# A nanobody against a halobacterial Hsp20 protein

A lone tyrosine supplied the only aromatic ring at this site on an Hsp20/alpha crystallin family protein from Halobacteria. Around it lay strands bearing small hydrophobic side chains and scattered charges.

Target sequence: MPSATHTTTQFPTRAVHDRSTGRLTVVVDALPAPVDDITVTASSTRVYLRIEQEDTTFERVVSPPVRLEEFTDDREAVYNNGVLTVTVGTERRYGH

Starting nanobody: QVQLVESGGGSVQAGGSLRLSCVASGDISGIHLMGWFRQAPGKEREGVAALLSISAFRYYADSVKGRFTVSLDNAKNTVYLQMNSLKPEDTALYYCAAAANSDELRIGASDYDYWGQGTQVTVSA

Modelled complex:
Amino acid sequence: MPSATHTTTQFPTRAVHDRSTGRLTVVVDALPAPVDDITVTASSTRVYLRIEQEDTTFERVVSPPVRLEEFTDDREAVYNNGVLTVTVGTERRYGH
Amino acid sequence: QVQLVESGGGSVQAGGSLRLSCVASGDISGIHLMGWFRQAPGKEREGVAALLSISAFRYYADSVKGRFTVSLDNAKNTVYLQMNSLKPEDTALYYCAAAANSDELRIGASDYDYWGQGTQVTVSA
């Protein structure tokens, strides 16, 4: 039996970048995972999501969608009935 | 080894504001995640807001988003919960909590290791 690399699409995830407000919104349908199984972190270069289930771990990494932009310190998460919404600010970074 | 002391609770009419404070003391060098939970009579404890200070990452329950703001004063080791536009359904015992050695945002109560005694918030119609 050949070993196949596969990607599960459990926990549908959408990301929307609003350039006019400089915000990236990531929406995750985390059902049926309980809120205790959800972990989120963010840095200037990524949003990281992890959902732990019995023997499996779902992970997603979202990078700034525009080259030469970074995530700002405007970082929030909201949770409601299995839906996690993560919002981060975006801004242009120049190396100076 | 970590102590959390809440203050600022009280009674207020709907539409009013309160500011809760939570002072952390003891071996707090590894504490980066602090949050607020609440429990109303007959209900399970629920997360209200949290702040992961090392990455400036804030969490809010959907029911309080836009009305409550969590913040931190590093010089005083104090996390605040500013509660505006209070509603009777916000009536609860509010707890401050902290997670040991965490560098990730966690939403569920089981992820928090240290708990205060709670401060009562009562919102009348």

Nothing was measured in a lab: structures and outcomes alike were computational predictions. Numbering runs sequentially along each chain, without an antibody scheme.

The nanobody's CDR2 and adjoining framework paired with the target strand running from R75 through that tyrosine, Y79, while CDR3 met the target from V35 to V40. Each candidate was built on, and compared with, the current lead, initially the starting nanobody.

## The two loops and the strands they met

The first candidate combined F to W at position 57 in CDR2 with I to S at position 107 in CDR3, and computed binding fell sharply. Binder F57 had nestled among target V40, T41, A42, R75, E76, A77 and V86, while binder I107 touched target V35 and Y79. The candidate could not be placed reliably, and neither substitution could be singled out.

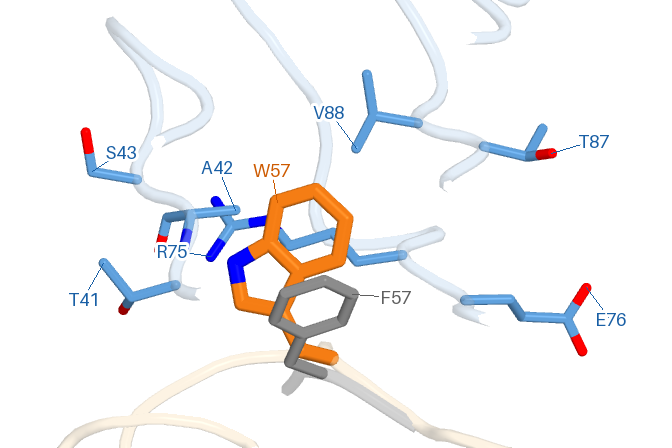
F to W at position 57, overlaid on the earlier pose near target T41, A42 and R75, with the old side chain gray, the new one orange and target residues blue. These views use one predicted model apiece and draw its polar contacts as dashes; the description keeps to bonds found in a majority of the models.

Y to D at position 59 in CDR2 was predicted to impair binding severely. The binder's tyrosine had rested on target A77, V78 and Y79. No dependable pose emerged with aspartate, probably because a charge is costly to bury against such a nonpolar surface.

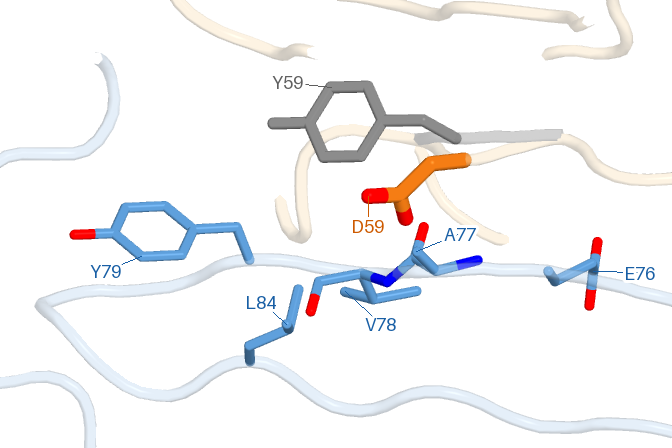
Y to D at position 59, overlaid on the earlier pose beside target A77, V78 and Y79.

With L to N at position 105 in CDR3, the modelled interaction got far weaker. Binder L105 had both leaned on target V40 and hydrogen-bonded to it, backbone to backbone. Asparagine could in principle keep that bond, so the loss of a clear pose suggested that the hydrophobic side chain mattered.

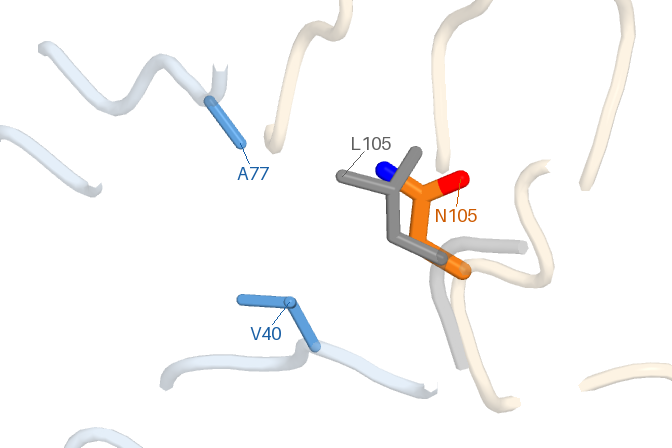
L to N at position 105, with target V40 and A77.

Pairing S to W at position 55 with A to I at position 56 was computed to be highly unfavorable. In CDR2, S55 had made a backbone hydrogen bond to target R75, and A56 had touched target D73. The new arrangement was uncertain; either larger side chain may have crowded this spot.

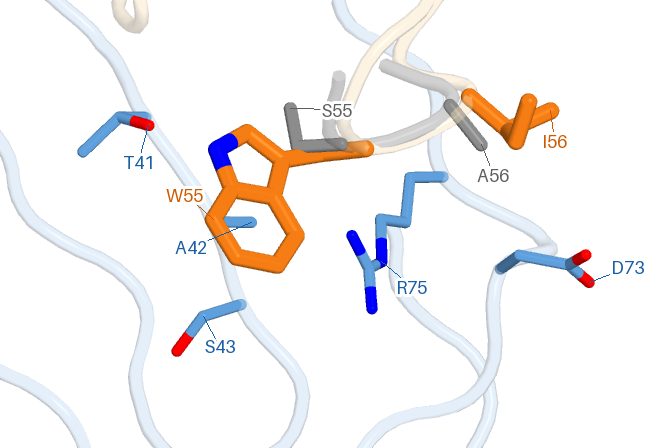
S to W at position 55 and A to I at position 56, near target D73 and R75.

F to Y at position 57 was predicted to be very harmful. Tyrosine adds only a hydroxyl to the ring that had sat among target V40, A42 and V86, yet no convincing complex formed in the model. The pocket probably lacked room for the extra group, or a hydrogen-bonding partner for it.

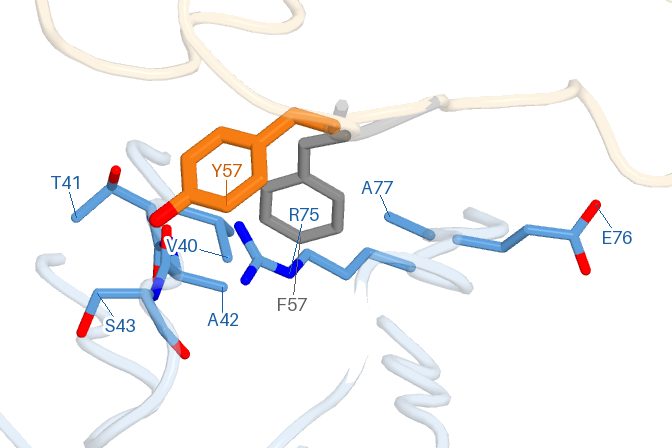
F to Y at position 57, overlaid on the earlier pose near target V40, A42 and R75.

Computed binding went down steeply when G to K at position 108 accompanied D to N at position 111, both in CDR3. Binder G108 had only grazed target V35 and D36, and binder D111 had sat near the like charge of D36. Easing that repulsion might seem useful, so the contacts did not explain the result. The pose was unresolved, and the two effects could not be separated.

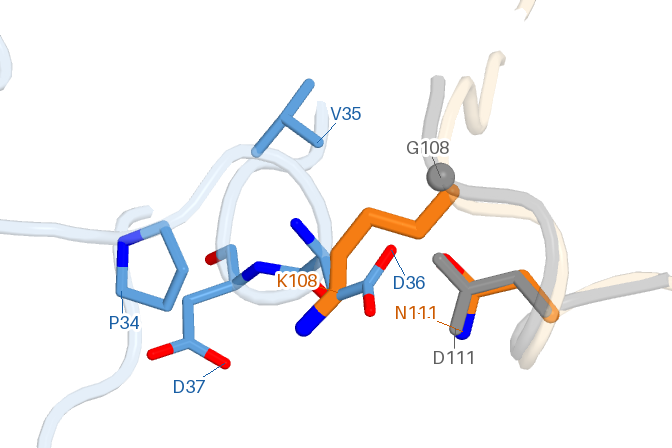
G to K at position 108 and D to N at position 111, overlaid on the earlier pose near target V35 and D36.

R to D at position 58 in CDR2 was predicted to impair binding greatly. Binder R58 had paired its backbone with those of target R75 and A77. Aspartate gave no trustworthy placement, perhaps because it brought negative charge close to target D73 and E76.

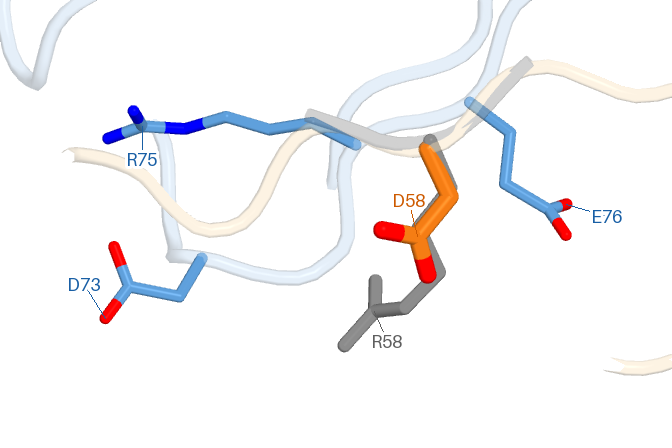
R to D at position 58, overlaid on the earlier pose near target D73, R75 and E76.

Y to K at position 59 also made the modelled interaction much weaker. The tyrosine's contacts with target A77, V78 and Y79 gave way to an uncertain pose. Together with the aspartate result, this suggested that the patch disfavored charge of either sign.

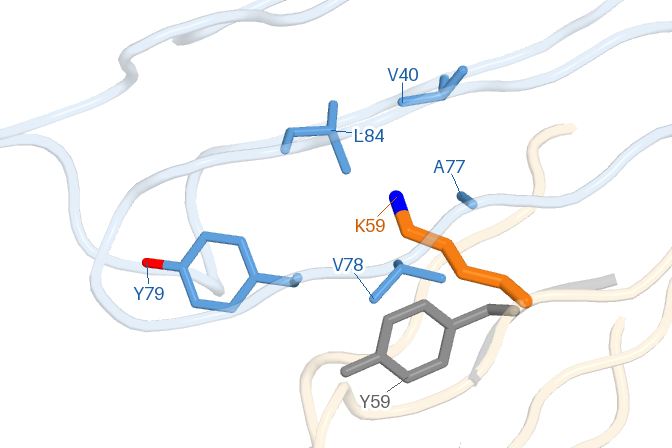
Y to K at position 59, overlaid on the earlier pose beside target A77, V78 and Y79.

## CDR3 beside target V35 and V40

On its own, I to S at position 107 was computed to be strongly unfavorable. Small, polar serine presumably could not cover target V35 and Y79 as isoleucine had, and the complex was poorly defined. This substitution was enough to account for the first candidate's drop, leaving tryptophan at 57 unjudged.

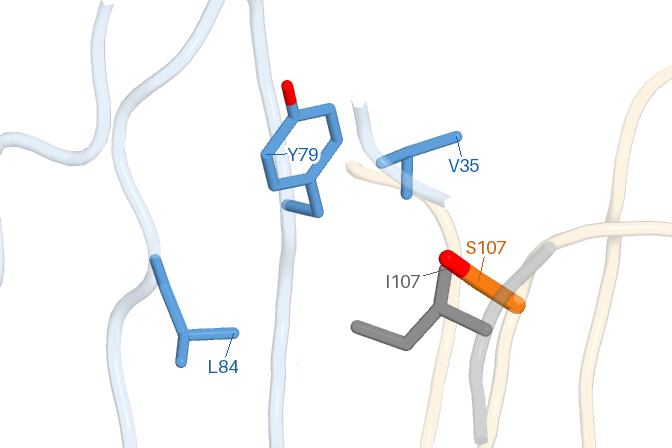
I to S at position 107, overlaid on the earlier pose near target V35, Y79 and L84.

L to E at position 105 sent computed binding far down. No reliable pose remained to show whether the backbone bond to target V40 survived. As with asparagine, the likely cost was a polar group where leucine had covered a hydrophobic side chain.

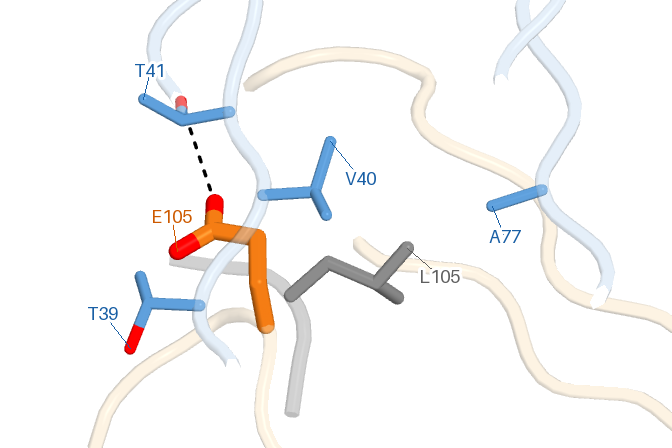
L to E at position 105, with target T39, V40 and T41.

I to F at position 107 was predicted to improve binding, and this candidate became the current lead. Where isoleucine had touched target V35 and Y79, the ring reached V35, I38, V40, A77 and L84, apparently filling a hydrophobic hollow more fully. Binder D103 gained a backbone hydrogen bond to target T41 and binder E104 a hydrogen bond to target T39, while binder Y59 lost touch with target V78.

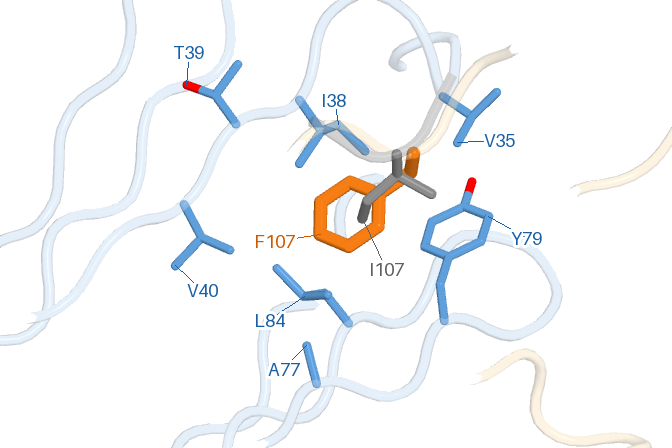
I to F at position 107, among target V35, I38, V40, A77 and L84.

## CDR2 along the target strand from R75 to Y79

Together, A to S at position 56 and R to T at position 58 were predicted to be helpful, and both joined F107 in the current lead. Binder S56 still touched target D73. Binder T58 kept the backbone pairing with target R75 and A77 and added a hydrogen bond to the R75 backbone.

Farther along, binder Y60 and D62 formed backbone bonds with target Y79, although binder F57 lost contact with target A77, and binder F107 with target V35. The longer strand pairing may explain the gain, but neither substitution could claim it alone.

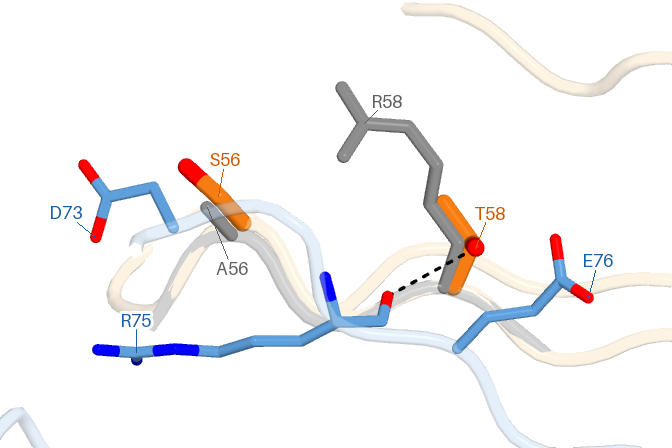
R to T at position 58 and A to S at position 56, beside target D73, R75 and E76.

With Y to I at position 59, computed binding went up substantially, and the candidate took over as the current lead. The tyrosine had by then rested on target Y79; isoleucine sat against target A77 instead. Being nonpolar and branched at the beta carbon, it plausibly suited both the surface and a strand conformation.

The change spread to CDR3, where R106 gained hydrogen bonds to target T39 and the D36 backbone, and F107 regained target V35. Binder S56 drew back from target D73, and hydrogen bonds from binder D62 to target N80 and binder D103 to target T41 disappeared.

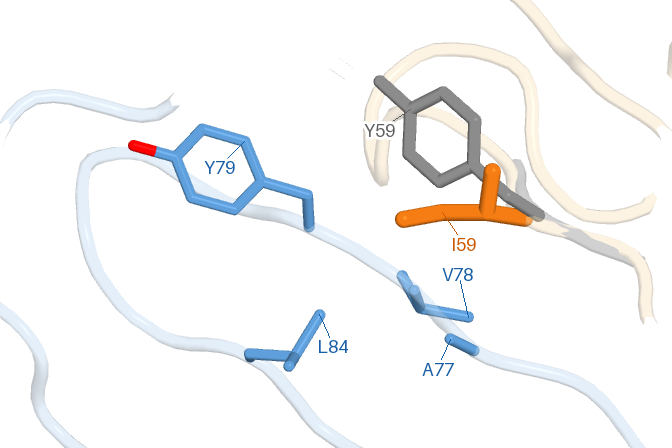
Y to I at position 59, beside target A77, V78 and Y79.

T to L at position 58 was predicted to be harmless, leaving binding about the same, so the current lead kept threonine. Leucine preserved the backbone bonds to target R75 and A77. The position seemed to work mainly through its main chain, accepting varied side chains, though not the aspartate tried earlier.

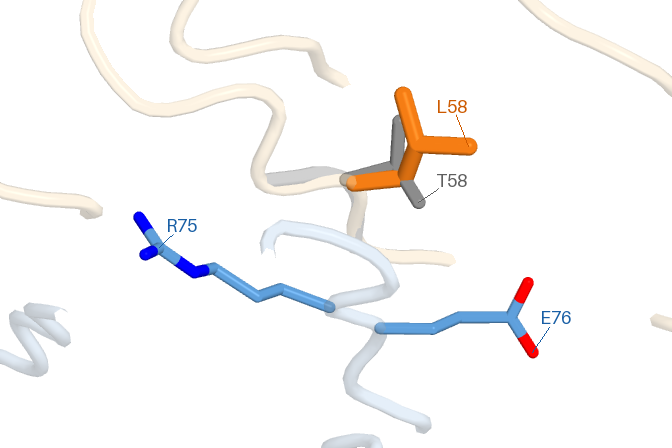
T to L at position 58, beside target R75 and E76.

## Where the loops flanked target V40

The modelled interaction got much weaker with S to R at position 56 plus L to D at position 105. Binder S56 had merely brushed target D73 and R75, whereas binder L105 had held target V40 through both backbone and side chain. No pose was secure. Earlier results at 105 made aspartate the likelier cause, but arginine was not tested separately.

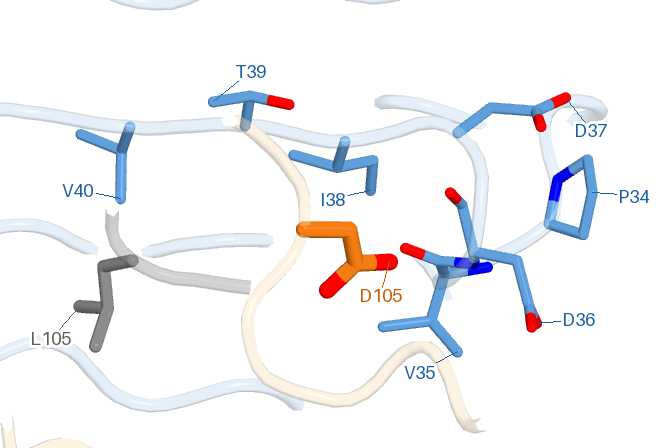
L to D at position 105, overlaid on the earlier pose near target I38, T39 and V40.

F to L at position 107 was predicted to be very harmful. In the current lead the ring lay against target V35 and Y79, and leucine yielded no settled complex. Hydrophobicity alone seemed insufficient here; the ring's size and flat shape probably counted too.

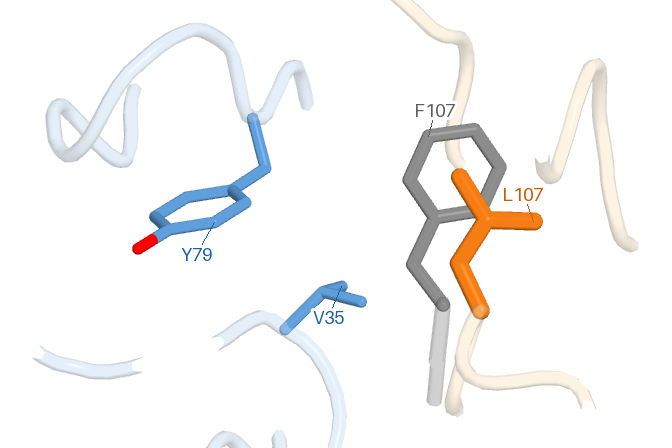
F to L at position 107, with target V35 and Y79.

Combining F to Y at position 57 with I to L at position 59 was computed to be highly unfavorable. Binder F57 had occupied the pocket by target V40, A42 and V86, and binder I59 had touched target A77; the new placement was unreliable. Tyrosine at 57 had already caused a large predicted drop alone, so leucine at 59 could not be judged.

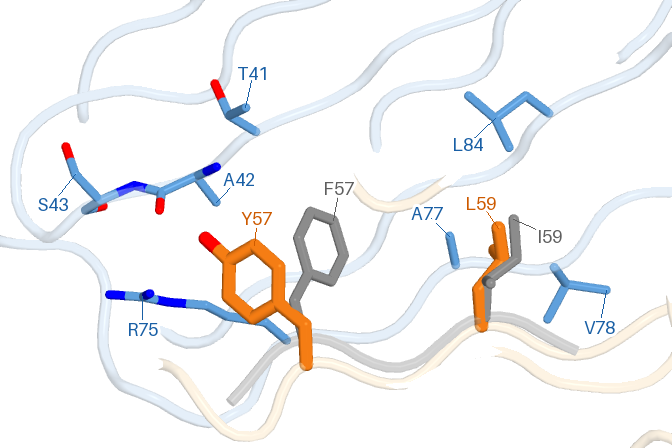
F to Y at position 57 and I to L at position 59, overlaid on the earlier pose near target A42, R75 and A77.

## The whole interface

The best design carried A to S at position 56, R to T at position 58, Y to I at position 59 and I to F at position 107. It had a confidently modelled interface and was predicted to bind far better than the starting nanobody.

Final nanobody: QVQLVESGGGSVQAGGSLRLSCVASGDISGIHLMGWFRQAPGKEREGVAALLSISSFTIYADSVKGRFTVSLDNAKNTVYLQMNSLKPEDTALYYCAAAANSDELRFGASDYDYWGQGTQVTVSA

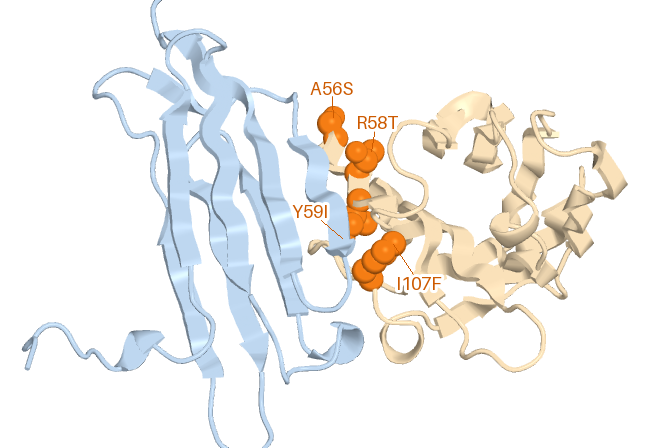
The final complex, with the target pale blue, the binder pale orange and side chains that differ from the start as orange spheres.

The predictions favored a binder that paired its backbone with the target's strands: positions 58, 60 and 62 with target R75, A77 and Y79, and position 105 with target V40. Hydrophobic side chains filled in between, with phenylalanine preferred at 57 and 107, isoleucine at 59 and leucine at 105. Position 58 accepted threonine or leucine. Salt bridges from binder K65 to target E76 and binder E104 to target R50 appeared in both starting and final models, though their importance went untested.

The predictions argued against a ring hydroxyl at 57, aspartate at 58, charge at 59, polar side chains at 105, and serine or leucine at 107. Bulk at 55 and 56, and the changes at 108 and 111, were disfavored only as pairs.